User: An isoleucine sits midway along a beta strand at the site I'm looking at, on a PilZ domain-containing protein from Acidobacteriota. What suits that surface in an 81-residue minibinder?

Target: MMKPDSEGGHFTTERRHNDRKKLIVDVRFEGGDATGIANTRDIGSGGFYMTTTAELTTGMPLVAKLTLGGRELRLDGVVAYTDPGHGVGVRFKDISDEDLNFLESALDLDA

Starting binder: SNIRIRYMIVLQRGKGGILKYIVLVYRIDEEKDEEELTTVSINGTAATSKEEILDMLRSELEKKGAASEENLNFIRRFLAQ

Backbone model:
Amino acid sequence: MMKPDSEGGHFTTERRHNDRKKLIVDVRFEGGDATGIANTRDIGSGGFYMTTTAELTTGMPLVAKLTLGGRELRLDGVVAYTDPGHGVGVRFKDISDEDLNFLESALDLDA
Amino acid sequence: SNIRIRYMIVLQRGKGGILKYIVLVYRIDEEKDEEELTTVSINGTAATSKEEILDMLRSELEKKGAASEENLNFIRRFLAQ
């Protein structure tokens, strides 16, 4: 008998790959032995890319504090990839529904 | 104008009480579709004053022709936090 495609039907509710915006957001970060402030080049509900030459490595945990709408949002992440001399990509880890909703609203991603 | 500046400043803790300050300045000329990256770093310790850190970073930026008041004001704001 026909099997429901429930496993495949949820991609339409997860637009994280397509919701990156080229926005400059101040990020205060801590990862490894580095603490700093940098700017994003893009940011979305799943993570961001920031300009930095800090010594960060793929897989390293990173705490990001994003200043959005006059409020600081603290998110856990992981360094997803590095682009030596240019920056690093960070993927958010275990983001709560509350924090995700705030992030999406502050970035105007749900409009 | 057509020039946009993007900044990074990082305090990175090293061995033996060394505190490494790294400043990155991207200078983007959108009219010419050109960008220039300037990176400087200095070492200090917990005993190094904010004024000394600024002077050291200014000196490094001067060597690279990037010690504009705009760049120095960014550093001052970071150090004042």

Expert: Every structure and binding outcome here comes from computation, not from measurement. Each round compares a binder substitution with the reference, the best design so far. That is initially the starting binder, which has no reliable placement on the target.

User: Is binding gained or reduced with glutamate 62 to arginine?

Expert: Neither; predicted binding is about the same, so Glu62 stays. This reverses a charge in the binder's first helix, but neither version docks convincingly, leaving no contacts to compare.

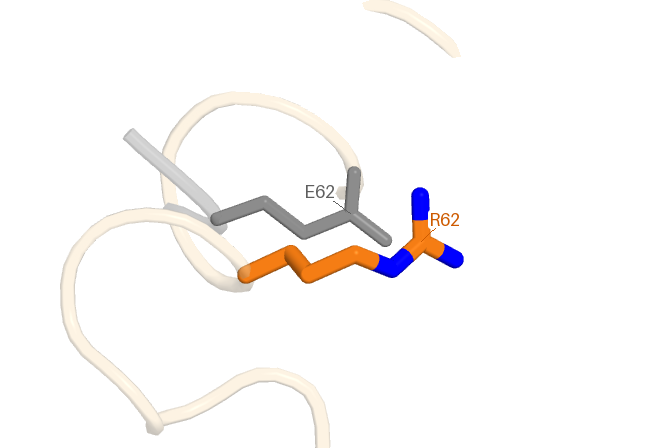
Glutamate 62 to arginine, with the old side chain gray and the new one orange; target residues, otherwise blue, are too distant to be drawn. Throughout, dashed lines are the polar contacts of just the one model drawn; the discussion ignores those that don't recur across predictions.

User: Would phenylalanine 78 to valine disrupt binding to the target?

Expert: Yes, predicted binding weakens, and Phe78 stays. Valine offers less hydrophobic surface on the binder's second helix, which may matter, though neither version is placed reliably enough to tell.

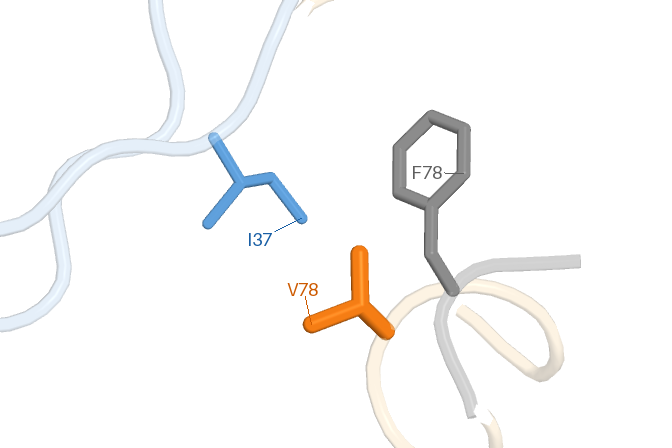
Phenylalanine 78 to valine, with target Ile37.

User: Does tyrosine 7 to phenylalanine leave binding unchanged?

Expert: No, modelled binding goes down, so the reference stands. The substitution removes a hydroxyl from the binder's first strand. Polarity may help here, but with both placements uncertain, no contact explains the loss.

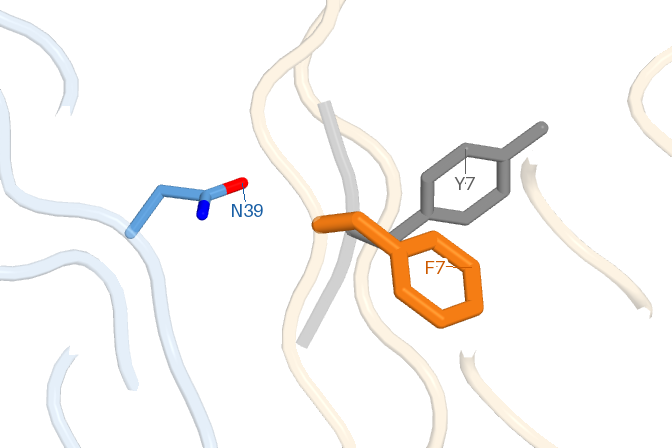
Tyrosine 7 to phenylalanine, with target Asn39.

User: I'm thinking about methionine 8 to serine. Worth it?

Expert: Probably, yes. A large gain in binding is predicted, and this becomes the reference. The binder now takes a defined position, with Ser8 on its first strand resting against target Ala38. A likely reading is that methionine is too long to let that strand approach the target, whereas serine fits.

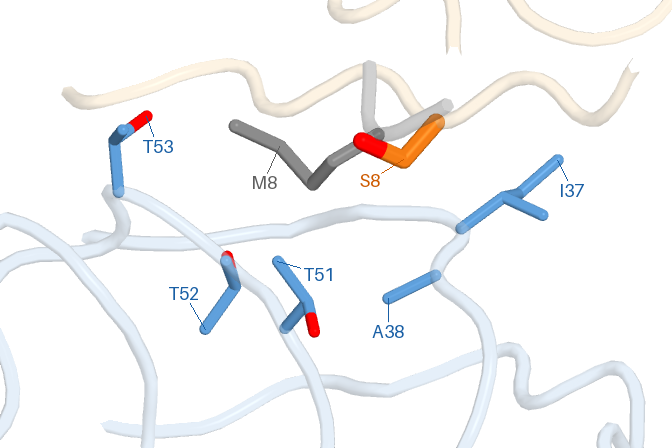
Methionine 8 to serine, with target Ile37, Ala38, Thr51, Thr52 and Thr53.

User: Does glutamine 81 to glutamate leave binding intact?

Expert: Yes, essentially untouched in the prediction, and Gln81 stays. At the binder's C-terminus, a hydrogen bond to target Arg28 becomes a salt bridge. A chain end is often mobile and well hydrated, which may be why the charge adds little.

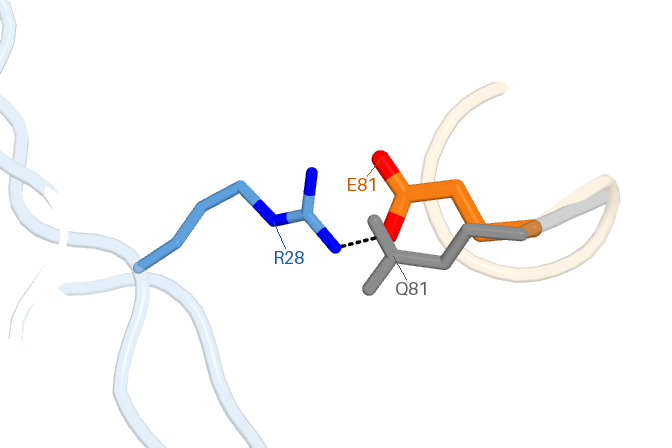
Glutamine 81 to glutamate, with target Arg28.

User: Is binding gained or reduced with valine 10 to tyrosine?

Expert: Reduced, and by a large predicted margin, so Val10 stays. On the binder's first strand, valine lies against target Ala54. Tyrosine keeps that contact and both touches and hydrogen bonds to target Thr53. Binder Tyr7 gains a backbone hydrogen bond to target Asn39, but binder Ile9 loses its packing against target Ile37. Accommodating the hydroxyl-bearing ring may shift the strand at a cost the new bonds cannot repay.

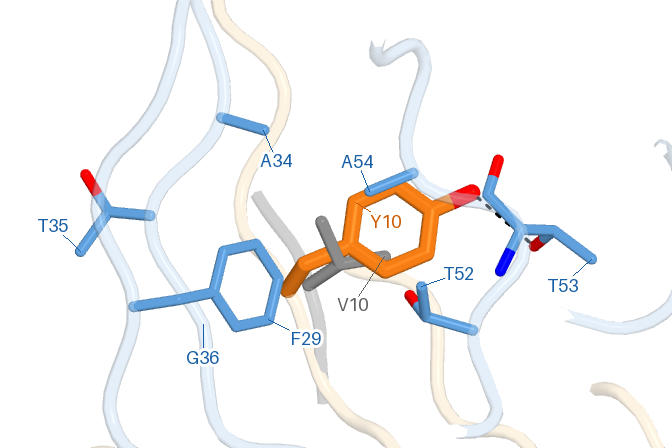
Valine 10 to tyrosine, with target residues including Phe29, Thr53 and Ala54.

User: Would leucine 11 to proline disrupt binding?

Expert: Yes, severe disruption is predicted, and Leu11 stays. Its backbone hydrogen bonds to that of target Thr35, whereas the proline variant has no dependable placement. Proline lacks an amide hydrogen and restricts the backbone, so it probably breaks the pairing between the strands.

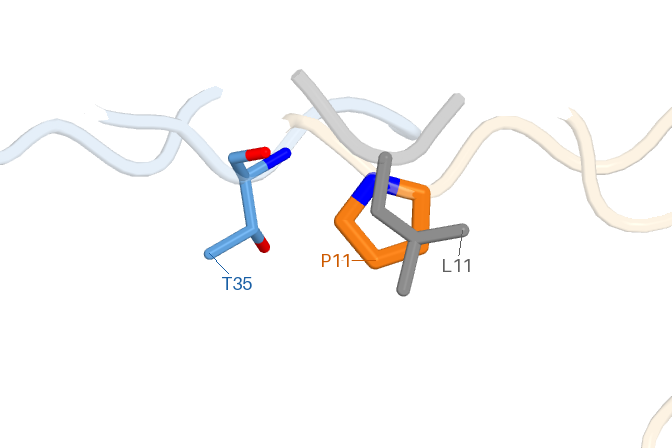
Leucine 11 to proline, with the variant laid onto the earlier design's pose beside target Thr35.

User: Does arginine 13 to phenylalanine leave binding unchanged?

Expert: No, computed binding drops sharply, so Arg13 stays. From the binder's first strand, it lies against target Asp33, pairs with its backbone and forms a salt bridge with it, also hydrogen bonding to the backbone of target Gly32. With phenylalanine, the docking becomes uncertain. A nonpolar ring presumably suits this acidic spot poorly.

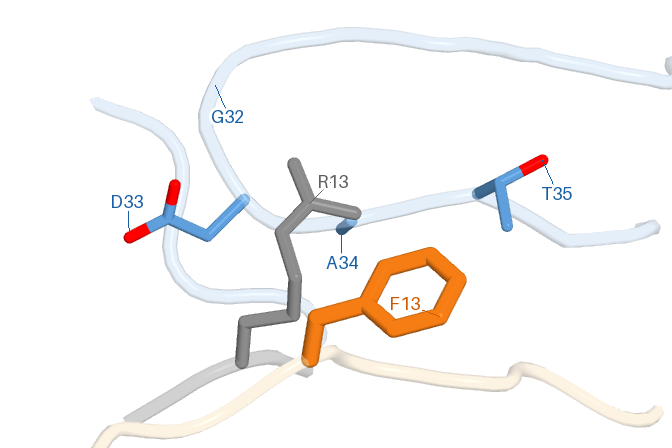
Arginine 13 to phenylalanine, with target Gly32, Asp33, Ala34 and Thr35.

User: How about isoleucine 9 to leucine? Worth it?

Expert: Probably not; binding is predicted to fall, and Ile9 stays. Both residues pair with the backbone of target Ile37, but only isoleucine also packs against it. Binder Val10 gains contact with target Phe29, while binder Phe78 loses target Thr35. Isoleucine's branch near the backbone may suit both the strand and its neighbor better.

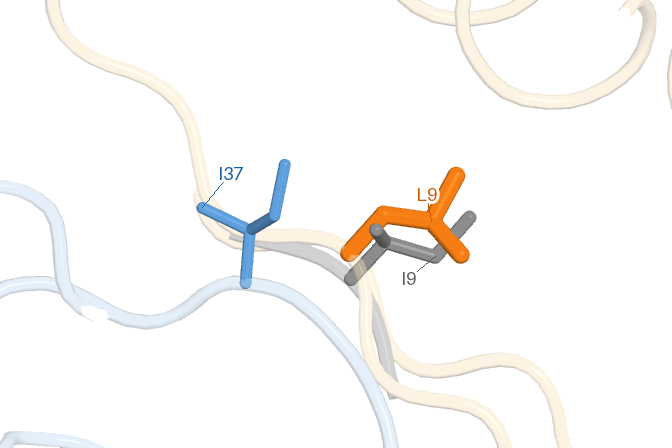
Isoleucine 9 to leucine, with target Ile37.

User: Does glutamate 35 to tryptophan leave binding intact?

Expert: No, it impairs predicted binding, so Glu35 stays. On the binder's third strand, glutamate forms a salt bridge with target Arg41, while tryptophan finds no lasting partner. Binder Ser8 also trades contact with target Ala38 for a hydrogen bond to the backbone of target Ile37. The lost charge pair is the simplest explanation.

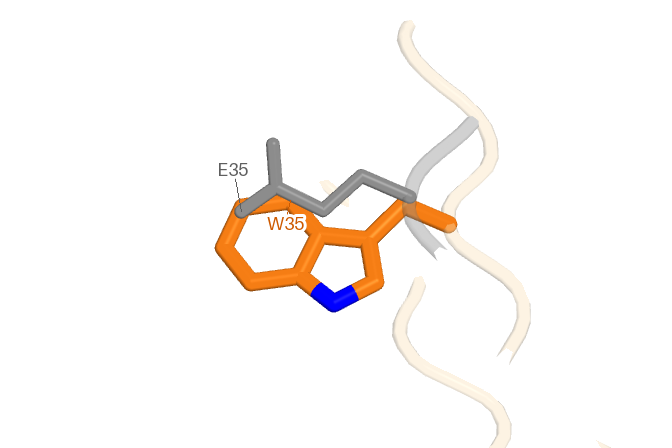
Glutamate 35 to tryptophan, with the old binder laid onto the new pose and no target residue near enough to draw.

User: Is binding gained or reduced with glutamine 12 to aspartate?

Expert: Greatly reduced in the prediction, and Gln12 stays. This first-strand glutamine hydrogen bonds to the backbones of target Asp33 and Glu55 and leans on the latter. With aspartate, no clear binding position emerges. It may be too short to span the gap, and both acidic neighbors could repel it.

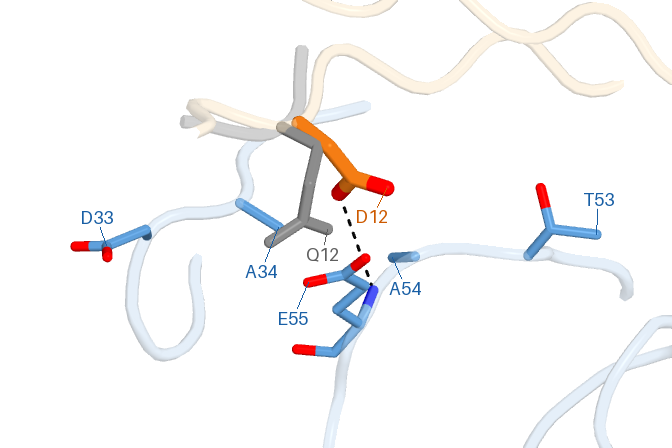
Glutamine 12 to aspartate, with target residues including Asp33, Ala34 and Glu55.

User: Would isoleucine 22 to serine disrupt binding?

Expert: No, it enhances predicted binding, and Ser22 joins Ser8 in the reference. Either residue, on the binder's second strand, only grazes target Thr53. Elsewhere, binder Arg6 gains contact with target Asn39, and binder Ile9 loses its packing against target Ile37. A smaller side chain may let the sheet settle differently, but the contacts don't clearly explain the gain.

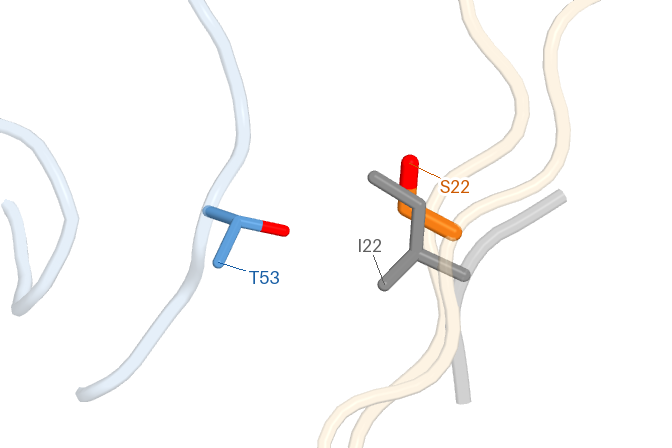
Isoleucine 22 to serine, with target Thr53.

User: Does leucine 11 to phenylalanine leave binding unchanged?

Expert: Yes, about unchanged as modelled, so Leu11 stays. The backbone bond to target Thr35 survives. Binder Ser8 gains hydrogen bonds to target Ile37 and Thr52, while binder Gln12 and Phe78 lose packing against target Glu55 and Gly36, respectively. Alongside the proline result, this suggests that position 11 contributes mainly its backbone.

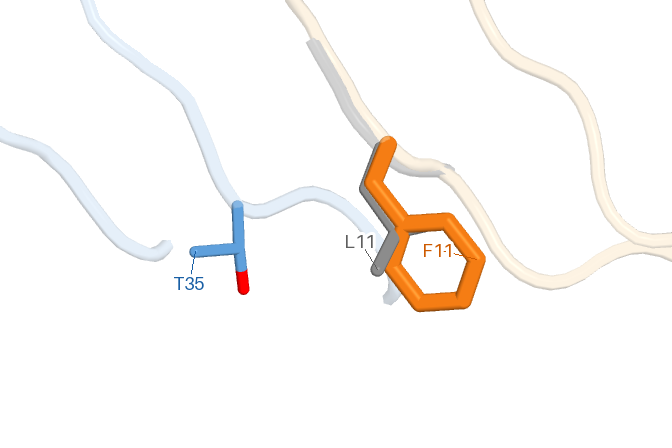
Leucine 11 to phenylalanine, with target Thr35.

User: I'm considering valine 10 to phenylalanine. Worth it?

Expert: Not for binding; no real change is expected, and Val10 stays. The ring keeps valine's contact with target Ala54 and adds target Thr53. Bulk alone therefore seems not to explain the tyrosine result. The hydroxyl may be responsible, though binder position 22 also differs between those rounds.

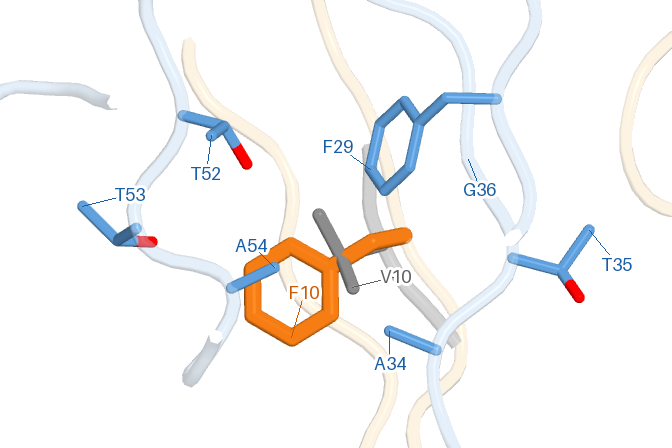
Valine 10 to phenylalanine, with target residues including Phe29, Thr53 and Ala54.

User: Does tyrosine 26 to histidine leave binding intact?

Expert: Yes, predicted binding is essentially untouched, so Tyr26 stays. From the binder's second strand, tyrosine hydrogen bonds to target Asn39 and rests on target Thr51, while histidine merely brushes Thr51. Binder Phe78 also loses target Gly36. In possible compensation, binder Arg4 reaches target Ile24, and binder Arg6 and Tyr7 bond to the backbones of target Thr40 and Asn39, respectively.

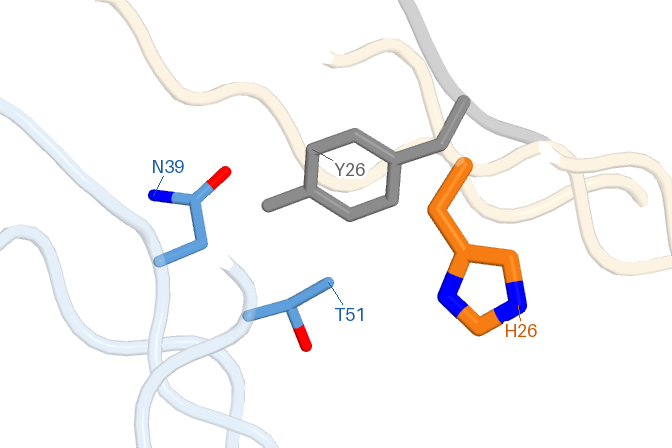
Tyrosine 26 to histidine, with target Asn39 and Thr51.

User: Is binding gained or reduced with tyrosine 7 to arginine?

Expert: Gained, by prediction, and Arg7 enters the reference. Tyrosine hardly meets target Asn39, whereas arginine hydrogen bonds to it through the backbone, extending the strand pairing. Neighboring binder Arg6 now lies against target Arg41 and Thr51 and hydrogen bonds to the latter. Since the new bonds at position 7 use its backbone, the flexible, polar side chain probably helps indirectly, which would also fit phenylalanine faring worse.

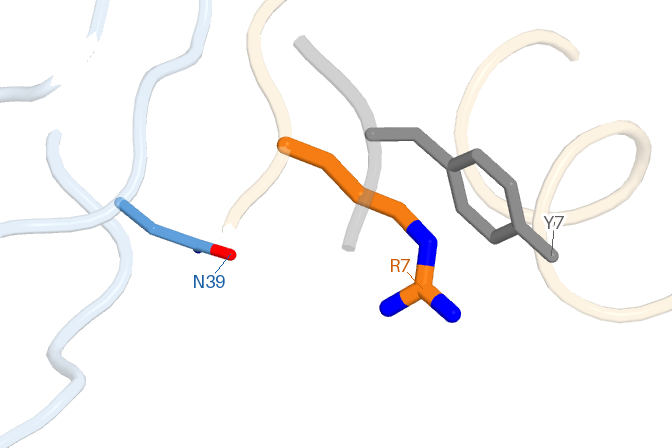
Tyrosine 7 to arginine, with target Asn39.

User: Would arginine 77 to lysine disrupt binding?

Expert: No, modelled binding looks undisturbed, and Arg77 stays. Either residue forms a salt bridge from the binder's second helix to target Asp26, and lysine also touches target Ile37. Both positive side chains appear to serve.

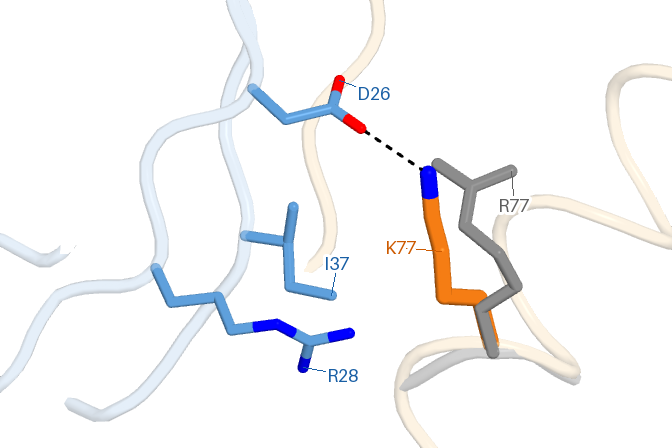
Arginine 77 to lysine, with target Asp26, Arg28 and Ile37.

User: Which design comes out best overall?

Expert: The one combining methionine 8 to serine, isoleucine 22 to serine and tyrosine 7 to arginine. It is predicted to bind far better than the start, with a confidently modelled interface.

Final binder: SNIRIRRSIVLQRGKGGILKYSVLVYRIDEEKDEEELTTVSINGTAATSKEEILDMLRSELEKKGAASEENLNFIRRFLAQ

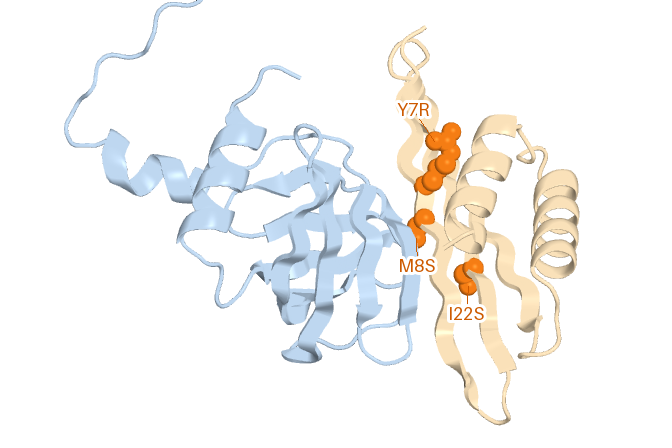
The whole final complex, with the target pale blue, the binder pale orange and the side chains that differ from the start as orange spheres.

User: So what does this target want from a binder?

Expert: The predictions favor a strand that pairs with the target's own, joining the backbones of binder Arg7, Ile9, Leu11 and Arg13 to target Asn39, Ile37, Thr35 and Asp33, respectively. Along that binder strand, they favor arginine over tyrosine at 7, a small serine at 8 against target Ala38 and Thr52, and isoleucine over leucine at 9. Nonpolar valine or phenylalanine suits position 10, and leucine or phenylalanine suits 11. Long, polar Gln12 and Arg13 suit the acidic region around target Asp33 and Glu55.

Around that strand, the models favor a small serine at binder position 22 and glutamate at 35. Binder Arg6 and Leu24 rest on target Thr51, and binder Phe74 and Phe78 cover target Ile37, although of these only Phe78 is varied here. Either arginine or lysine at 77 serves target Asp26, and either glutamine or glutamate at 81 serves target Arg28.

The binder residues most strongly disfavored are methionine at 8, tyrosine at 10, proline at 11, aspartate at 12 and phenylalanine at 13. Valine at 78, phenylalanine at 7 and tryptophan at 35 also lower predicted binding. Above all, the predictions favor unbroken backbone pairing, with side chains that let the two strands lie close together.